The target is the KANL3/Tex30 alpha/beta hydrolase-like domain-containing protein.

Target sequence: MTEILWTRPEGECLGTLVLAHGAGAPMDANFMNRYAEAAALNGIAVARFEFGYMAKRRETGKKSPPPRADKLIGEYQKAVQLILENAEGPVLIGGKSMGGRVAAMLAGGESLPKRVLGVVCLGYPFHAIGKSDLADWRVEPLQNAQRPIFIAQGDRDQMGNQSEVQAVDLPETISIDWLEDGNHDLAPRGASPATWNGNIEQSAAKTAEFLKSLID

Starting minibinder sequence: MSKEKRELIEKYLKNWDNEEALEKYEMKYLSGLEDAPDEEYKKAKKFFEELNEIVREEKKRRQ

Structure prediction before any mutation:
């Protein structure tokens, strides 16, 4: 059974973001909490869920890899159906790293309700660390998505830094906001004038701008 | 066992209950498994089986 962790704005709600976690961390990891809180300050309700393998890791204390993509996509689709029962306004789907990639994959199918307007990826995993060959890049979900995709990406993300990604042709429906000195968690180095909270807050504000651009 | 695998096992042992601390190491070994070739996926499953056993033995030793 999927439990939903809600973070709701105190004022007007512009819409709802369904948010999936990454491969190695649960839905209530620090990044996820901080992003959800920042998004709610920008009027976006955030509904978080855990994929079954992660919920089982929490229950049993044993660790396991994520399952195959078809299972993750199916679980995401069921979570969307459940969340829409209580969601306000237009809907975005998305996630951190793997979770965002799965959302993009789901957006390539015919099953998304019209109310789902776009996809949000927080640290899109363009390639595995150290895999520079273009054949190893994971661009197909971005190419096949039937909704616009907004990507918040650290400019030094080891899974797709700014110079690498800007050299690749992506569909015009993909937009990217580069977070200053950010790694895969959008976190800058200690000497940077950027801060982790600042980068997360920027990514959340840009998510709200993305949503507004889709409802006009 | 390779140097990289041994180092990863040590980081899991050190940080077993701190998922955020582990995530940066998991990026290298978990990213993309959801659509990787079957052989790569099987290796990852076997690695986690080994880790779970190692952690179980270490917890027993510390009792």
């Amino acid at each position: 059974m999927t439990e939903i962790l809600w973070t709701r704005p105190e004022g007007e709600c512009l819409g709802t973001l369904v948010l999936a976690h990454g491969a190695g961390a649960p839905m209530d990891a620090n990044f996820m909490n901080r992003y959800a809180e920042a998004a709610a300050l920008n009027g976006i309700a955030v509904a978080r869920f855990e994929f079954g393998y992660m919920a089982k890791r929490r229950e049993t204390g044993k660790k396991s890899p994520p399952p195959r993509a078809d299972k993750l996509i199916g679980e995401y689709q069921k979570a969307v159906q459940l969340i829409l029962e209580n969601a306000e306004g237009p809907v975005l789907i998305g996630g951190k790293s793997m979770g965002g990639r799965v959302a993009a994959m789901l957006a390539g199918g015919e099953s998304l309700p019209k109310r789902v307007l776009g996809v949000v990826c927080l640290g899109y995993p363009f390639h595995a660390i150290g895999k520079s060959d273009l054949a190893d890049w994971r661009v197909e979900p971005l190419q096949n998505a039937q909704r616009p995709i907004f990507i918040a990406q650290g400019d030094r993300d080891q899974m797709g830094n700014q110079s690498e990604v800007q050299a690749v042709d992506l569909p015009e429906t993909i937009s990217i906001d580069w977070l200053e000195d950010g790694n895969h968690d959008l976190a800058p180095r200690g000497a940077s004038p950027a801060t982790w909270n600042g980068n997360i807050e920027q990514s959340a504000a840009k998510t709200a701008e993305f949503l507004k651009s889709l409802i006009d | 066992m390779s140097k990289e695998k041994r180092e990863l096992i040590e980081k899991y042992l050190k940080n077993w209950d701190n998922e955020e601390a582990l995530e940066k190491y998991e990026m290298k070994y978990l990213s993309g498994l959801e659509d990787a070739p079957d052989e790569e996926y099987k290796k990852a499953k076997k690695f986690f089986e080994e880790l779970n056993e190692i952690v179980r033995e270490e917890k027993k030793r510390r009792q």

All structures here are computer models, and every effect on binding is predicted from them rather than measured.

## Variant 1: positions 27 and 52

Q: The binder's Met27 packs against target Met159 and His184, while its Asn52 touches target Lys62 and hydrogen-bonds to the Lys63 backbone. Are leucine in place of Met27 and aspartate in place of Asn52 predicted to harm or help the complex?

A: Neither; they are roughly neutral, so the starting design remains the reference for comparison. Leu27 keeps only the His184 contact, and Asp52 rests against target Lys63. Both resemble the old residues in size, which may explain the tolerance.

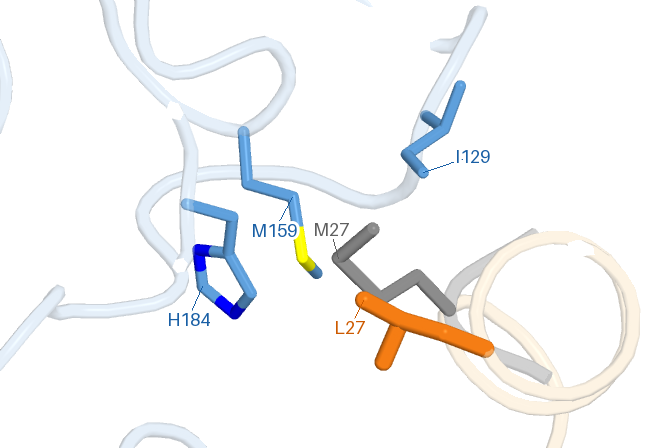
Leucine in place of Met27 near Ile129, Met159 and His184, with the old side chain gray, the new one orange and target residues blue. Throughout, dashed lines are the polar contacts of just the one model drawn; the text goes by what most predictions agree on, which may be fewer bonds.

## Variant 2: positions 19 and 48

Q: Binder Glu19 touches target Pro26 and forms salt bridges with Arg57 and Lys63; binder Phe48 lies along target Lys63, Ser64 and Pro65. With leucine in place of each, is the variant predicted to out-bind the reference?

A: No, it falls far short, and no reliable bound arrangement emerges. Leucine offers neither a charge nor a broad aromatic face, and either loss could be responsible.

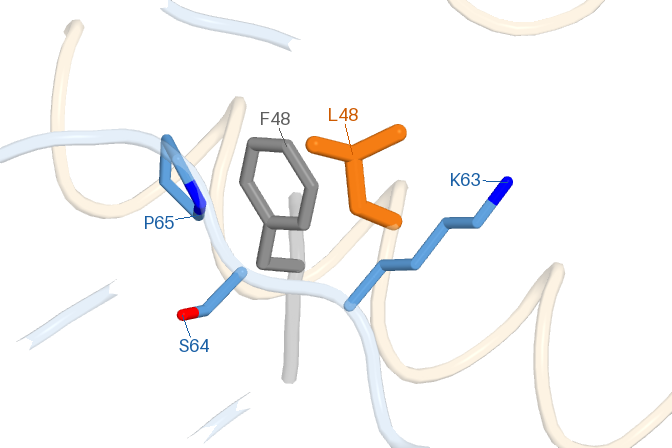
Leucine in place of Phe48, with target Lys63, Ser64 and Pro65.

## Variant 3: positions 34, 36, 41 and 45

Q: This binder has glutamine in place of Glu34, serine in place of Ala36, phenylalanine in place of Tyr41 and tyrosine in place of Lys45. Glu34 pairs with target Arg101 and contacts Arg68, Ala69, Leu72 and Met98. Ala36's backbone hydrogen-bonds to target Arg68, Tyr41 touches that arginine and bonds to the Pro66 backbone, and Lys45 grazes target Pro65. Is predicted binding improved or set back?

A: It is set back badly, and the model cannot place the binder with confidence. Losing Glu34's charge or Tyr41's hydroxyl is a plausible cause, but four simultaneous replacements cannot be untangled.

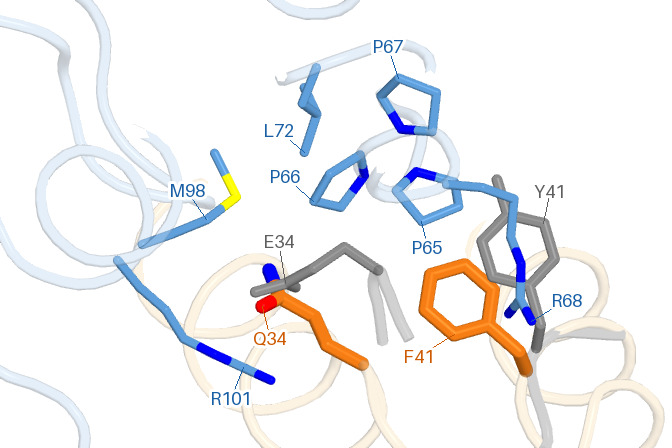
Glutamine in place of Glu34 and phenylalanine in place of Tyr41, laid onto the earlier pose near target Pro66, Arg68, Met98 and Arg101.

## Variant 4: positions 48 and 52

Q: On the binder's third helix, Phe48 covers target Lys63 to Pro65, and Asn52 meets target Lys62 and the Lys63 backbone. Are tyrosine in place of Phe48 and aspartate in place of Asn52 expected to be harmful or helpful?

A: Helpful, and this becomes the reference. Tyr48 covers the same stretch, while Asp52 packs against target Lys63 and bonds to its backbone. Elsewhere, binder Glu26 gains a salt bridge to that lysine, and binder Ser31 bonds to the target's Ile129 backbone. A polar-tipped ring and an acid plausibly suit this lysine-rich loop, though neither is tested alone.

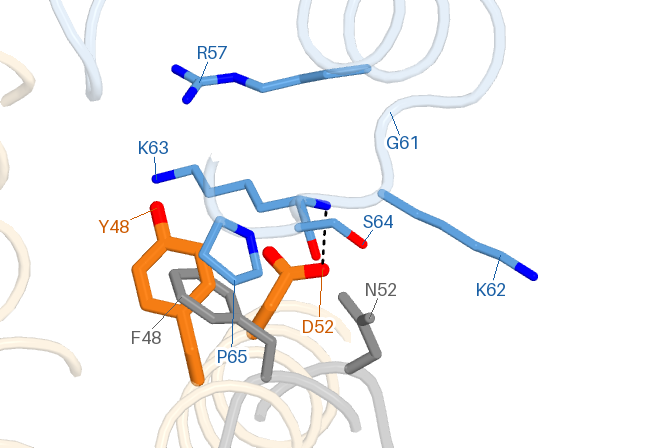
Tyrosine in place of Phe48 and aspartate in place of Asn52, beside target Lys62, Lys63, Ser64 and Pro65.

## Variant 5: position 31

Q: Ser31, in the binder's second helix, nestles against target Ala128 and Met159. It hydrogen-bonds to the Ile129 backbone and, through its own backbone, to Arg138. Can glycine in place of Ser31 beat the reference in predicted binding?

A: No, it trails by a wide margin. Of those contacts, only the Arg138 bond survives. The serine side chain probably anchors this spot, and glycine may also loosen the helix.

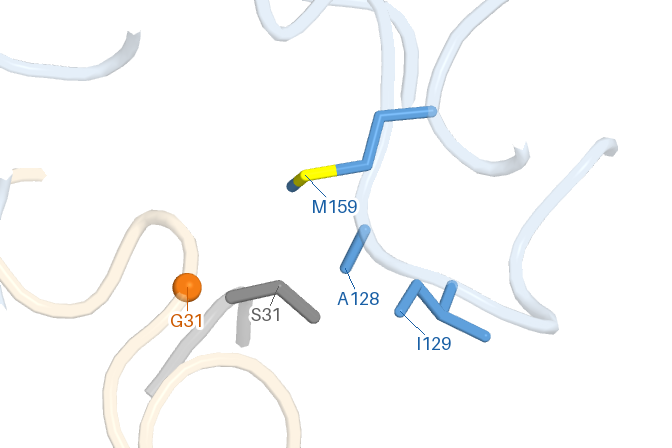
Glycine in place of Ser31, with target Ala128, Ile129 and Met159.

## Variant 6: position 56

Q: Arg56, late in the binder's third helix, leans on target Lys62. For modelled binding, is tryptophan in place of Arg56 an improvement or a regression?

A: A large regression, leaving no dependable docked structure. A bulky, rigid ring may be unable to follow the target loop as a flexible arginine does.

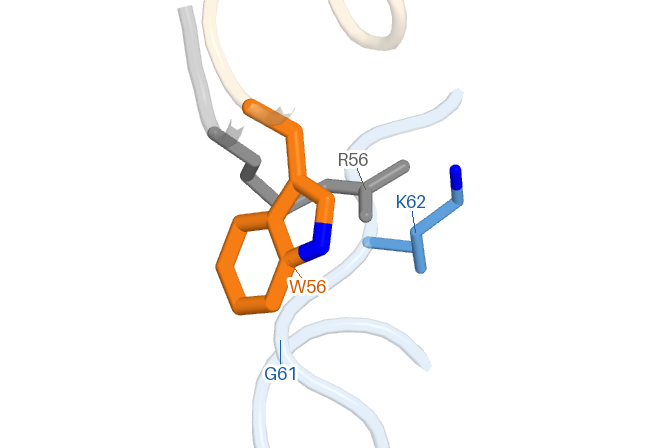
Tryptophan in place of Arg56, near target Gly61 and Lys62.

## Variant 7: position 31

Q: Binder Ser31 sits against target Ala128 and Met159, with hydrogen bonds to Ile129 and Arg138. Is phenylalanine in place of Ser31 predicted to hurt or help?

A: It hurts. The ring reaches target Pro125, His127, Ala128, Arg138 and Met159, but both hydrogen bonds go, as does binder Met27's contact with target His184. Together with the glycine result, this suggests the site prefers a small hydrogen-bonding side chain.

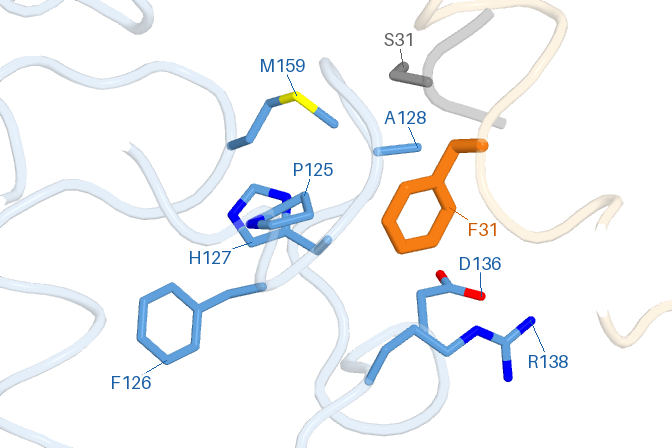
Phenylalanine in place of Ser31, among target Pro125, His127, Ala128, Arg138 and Met159.

## Variant 8: positions 34 and 48

Q: Binder Glu34 contacts target Met98 and Arg138 and pairs with Arg101, while binder Tyr48 spans target Lys63 to Pro65. Should alanine in place of Glu34, with glycine in place of Tyr48, out-bind the reference according to the model?

A: No, it falls far behind, without a trustworthy pose. Stripping a salt bridge and an aromatic contact likely weakens two separate anchors, in unknown proportions.

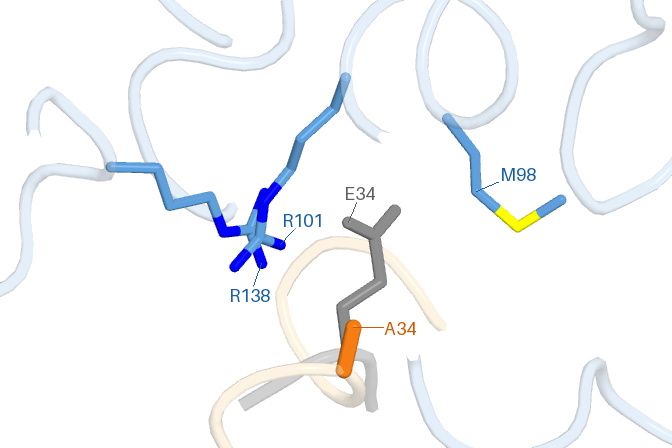
Alanine in place of Glu34, laid onto the earlier pose beside target Met98, Arg101 and Arg138.

## Variant 9: positions 27 and 34

Q: Binder Met27 touches target Ile129 and His184, and binder Glu34 reaches target Met98, Arg101 and Arg138. In predicted binding, is leucine in place of Met27 plus aspartate in place of Glu34 a step forward or back?

A: A step back. Leu27 keeps both contacts and adds target Met159. Asp34 still pairs with target Arg101, but trades Met98 and Arg138 for Arg68 and Ala69, and binder Ser31 loses its bond to target Ile129. Since variant 1 tolerates Leu27, the shorter acid is the likelier cause.

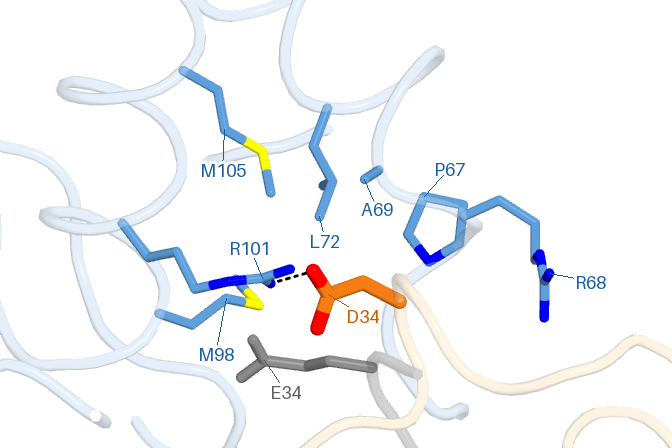
Aspartate in place of Glu34, near target Arg68, Ala69, Met98 and Arg101.

## Variant 10: positions 12 and 50

Q: Neither Tyr12, in the binder's first helix, nor Glu50, in its third, touches the reference's target steadily. Are methionine in place of Tyr12 and lysine in place of Glu50 computed to be harmful or helpful?

A: Helpful, and both carry forward. Neither new residue makes steady contact, although binder Glu19 gains a salt bridge to target Lys63. The contacts offer no direct explanation.

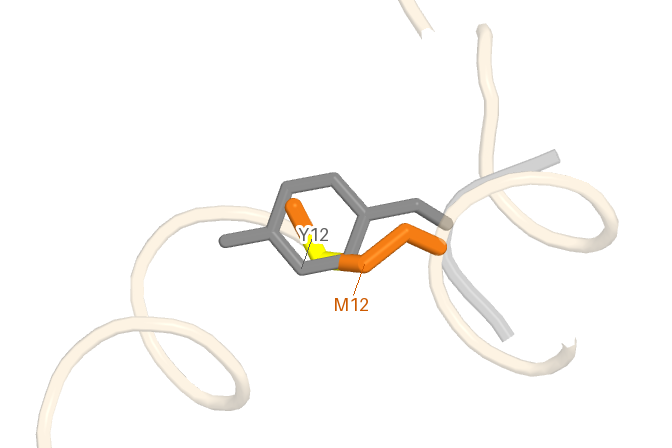
Methionine in place of Tyr12, with no target residue near enough to draw.

## Variant 11: position 56

Q: Binder Arg56 rests on target Lys62. Can glutamate in place of Arg56 give stronger predicted binding than the reference?

A: No, it falls short. Despite its opposite charge to that lysine, Glu56 finds no steady partner, and binder Glu19 loses its salt bridges to target Arg57 and Lys63. As with tryptophan, the missing feature may be arginine's long, flexible reach.

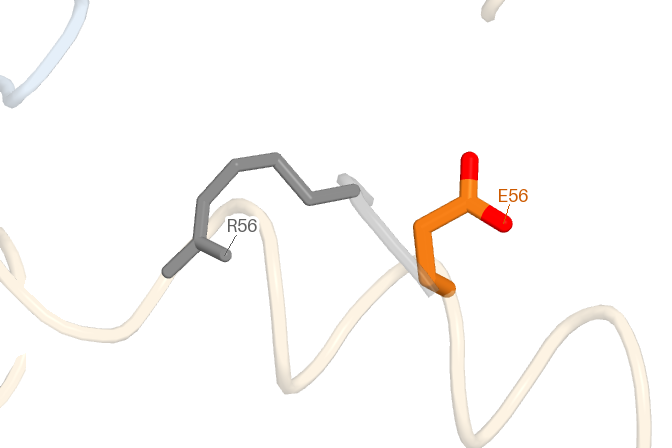
Glutamate in place of Arg56, with the old binder laid onto the new pose and no target residue near enough to draw.

## Variant 12: position 32

Q: Gly32, in the binder's second helix, only brushes target Arg138. Does isoleucine in place of Gly32 improve or worsen modelled binding?

A: It improves it, giving a new reference. Ile32 merely grazes target Ala128, but binder Leu30 moves from target Pro65 to Gly24 and Pro66, and binder Leu33 also gains Pro66. The benefit may be indirect, with a flexible glycine giving way to a residue that steadies the helix.

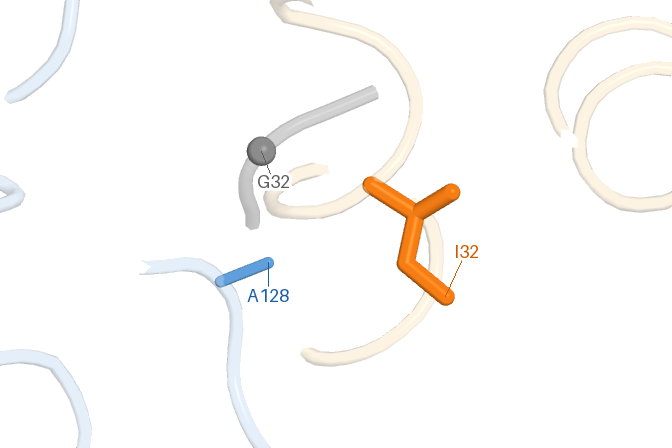
Isoleucine in place of Gly32 near target Ala128, with the old binder laid onto the new pose.

## Variant 13: positions 5, 27, 29 and 41

Q: Here the binder has methionine in place of Lys5, leucine in place of Met27, phenylalanine in place of Tyr29 and arginine in place of Tyr41. Lys5 and Tyr29 lack steady target contacts. Met27 touches target Ile129 and His184, while Tyr41 touches target Arg68 and bonds to the Pro66 backbone. Is the set predicted to harm or help?

A: It helps, and all four join the reference. Leu27 and Arg41 preserve the old contacts, arginine being a hydrogen-bond donor like tyrosine. Met5 and Phe29 stay off the interface, and binder Glu4 gains a salt bridge to target Lys131. No single replacement can be credited.

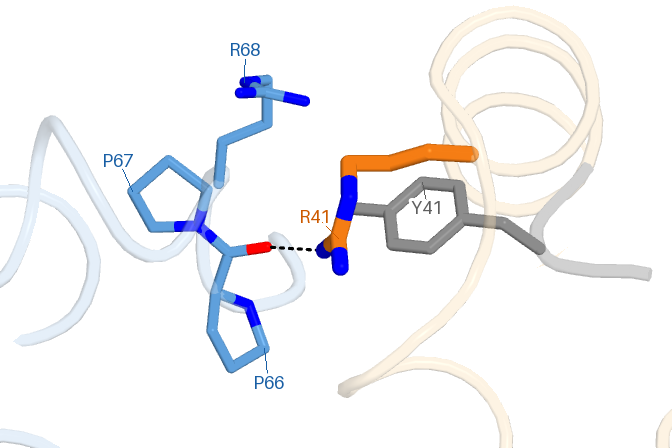
Arginine in place of Tyr41, beside target Pro66, Pro67 and Arg68.

## Variant 14: position 28

Q: Lys28, within the binder's second helix, packs against target Ile129. Is proline in place of Lys28 expected to out-bind the reference?

A: No, it does far worse. Pro28 hardly reaches the isoleucine, and salt bridges from binder Glu4 and Glu26 to target Lys131 and Lys63 disappear. Proline lacks a backbone NH and probably distorts this central helix.

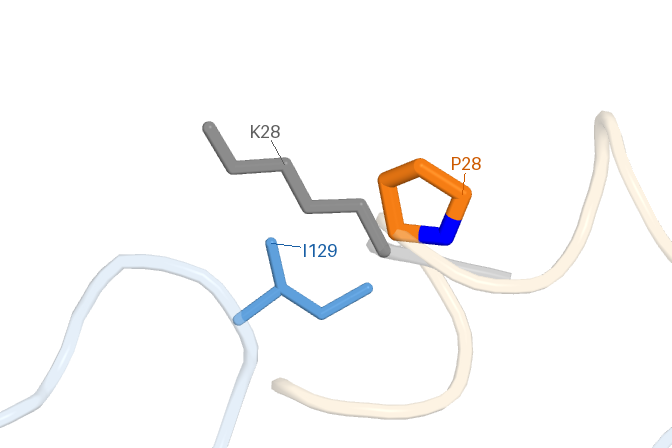
Proline in place of Lys28, near target Ile129.

## Variant 15: position 23

Q: Glu23, in the binder's second helix, has no lasting target contact in the reference. For predicted binding, is asparagine in place of Glu23 an improvement or a regression?

A: Neither; it performs on par, and the reference stays. Asn23 also has no steady partner, so the lost charge probably matters little.

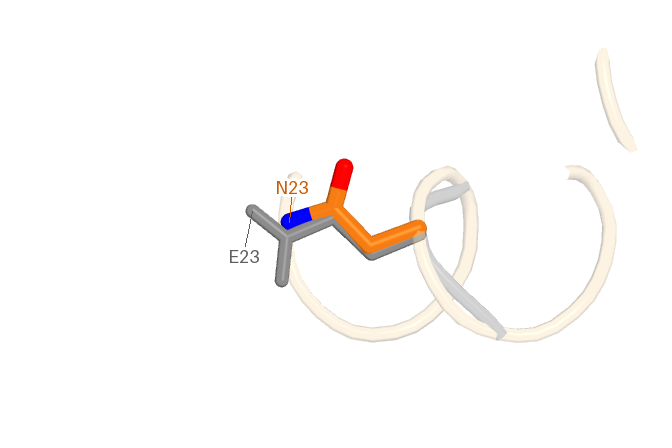
Asparagine in place of Glu23, with no target residue near enough to draw.

## Variant 16: position 27

Q: Binder Leu27 contacts target Ile129 and His184. Is glutamate in place of Leu27 harmful or helpful to the modelled complex?

A: It is roughly neutral and is not kept. Glu27 retains Ile129 but loses His184. The position may be exposed enough for a charged tip to face water while the carbon chain packs.

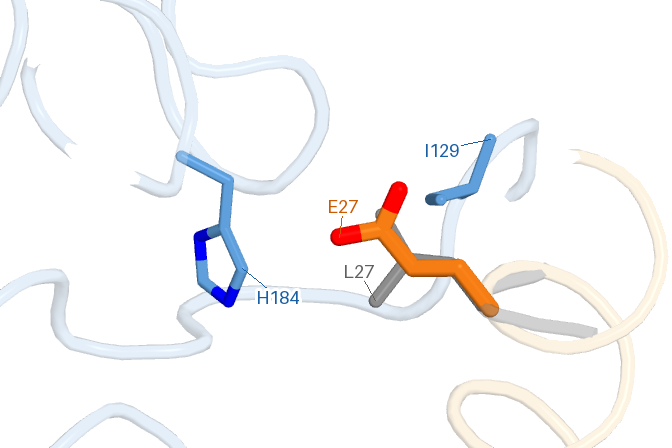
Glutamate in place of Leu27, with target Ile129 and His184.

## Variant 17: positions 4, 30, 38 and 49

Q: This binder has valine in place of Glu4, methionine in place of Leu30, glycine in place of Asp38 and aspartate in place of Glu49. Glu4 and Asp38 pair with target Lys131 and Arg68 respectively, Leu30 touches target Ala23, and Glu49 hydrogen-bonds to target Ser64. Can it surpass the reference in predicted binding?

A: No, it falls far short. Met30 keeps Ala23 and adds target Pro66, but the other three lose steady contact. The vanished salt bridges and hydrogen bond probably outweigh the added packing, though their shares are unknown.

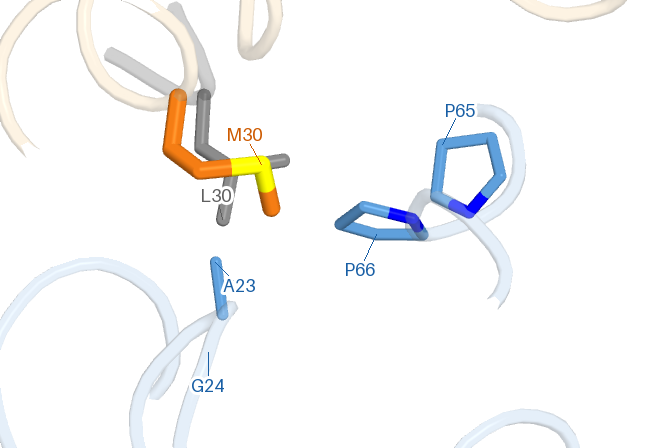
Methionine in place of Leu30, near target Ala23, Gly24, Pro65 and Pro66.

## Variant 18: positions 26 and 33

Q: Binder Glu26 forms a salt bridge with target Lys63, and binder Leu33 rests on target Pro65. Is glutamine in place of Glu26, with methionine in place of Leu33, a predicted improvement or regression?

A: A regression. Met33 keeps the proline contact, whereas Gln26 only skims the lysine. The lost charge pair is the likelier reason, though it is not isolated.

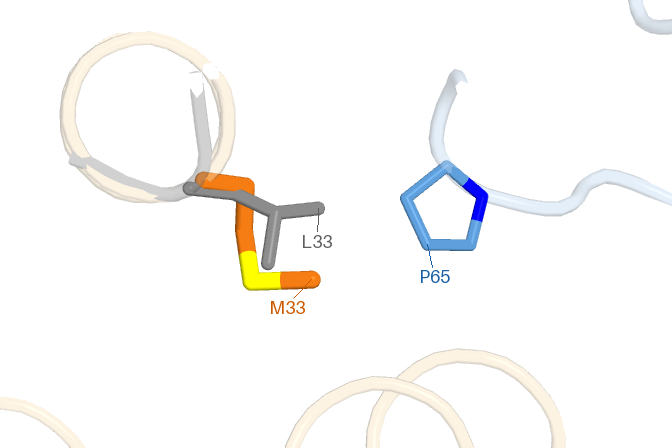
Methionine in place of Leu33, beside target Pro65.

## The resulting design

Variant 13 is the best overall, with a confidently modelled interface and far better predicted binding than the start. It accumulates Met5, Met12, Leu27, Phe29, Ile32, Arg41, Tyr48, Lys50 and Asp52.

Final sequence: MSKEMRELIEKMLKNWDNEEALEKYELKFLSILEDAPDEERKKAKKFYEKLDEIVREEKKRRQ

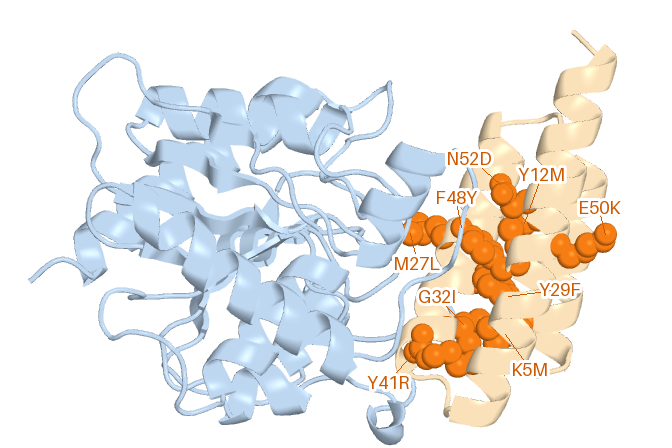
The final complex, with the target pale blue, the binder pale orange and side chains that differ from the start as orange spheres.

## What the target wants

The predictions favor a binder whose second and third helices meet the target's basic residues with acids. Binder Glu34 and Asp35 pair with target Arg101 and Arg138, binder Asp38 with target Arg68, binder Glu26 with target Lys63, and, from the first helix, Glu4 with target Lys131. Full-length glutamate seems preferred at 34, although changes to these acids are only tested in combination.

Along the target's Lys62 to Arg68 loop, the models favor an aromatic at binder position 48, a hydrogen-bond donor at 41, polar partners at 49 and 52, and arginine at 56. Leucines at 30 and 33 cover target Ala23 and Pro65. Near target Ala128 and Ile129, they favor serine at binder position 31 and isoleucine over glycine at 32, while positions 23 and 27 appear tolerant.

The predictions argue against glycine or phenylalanine at 31, proline at 28, tryptophan or glutamate at 56, and combinations that remove salt bridges or shrink the aromatic at 48.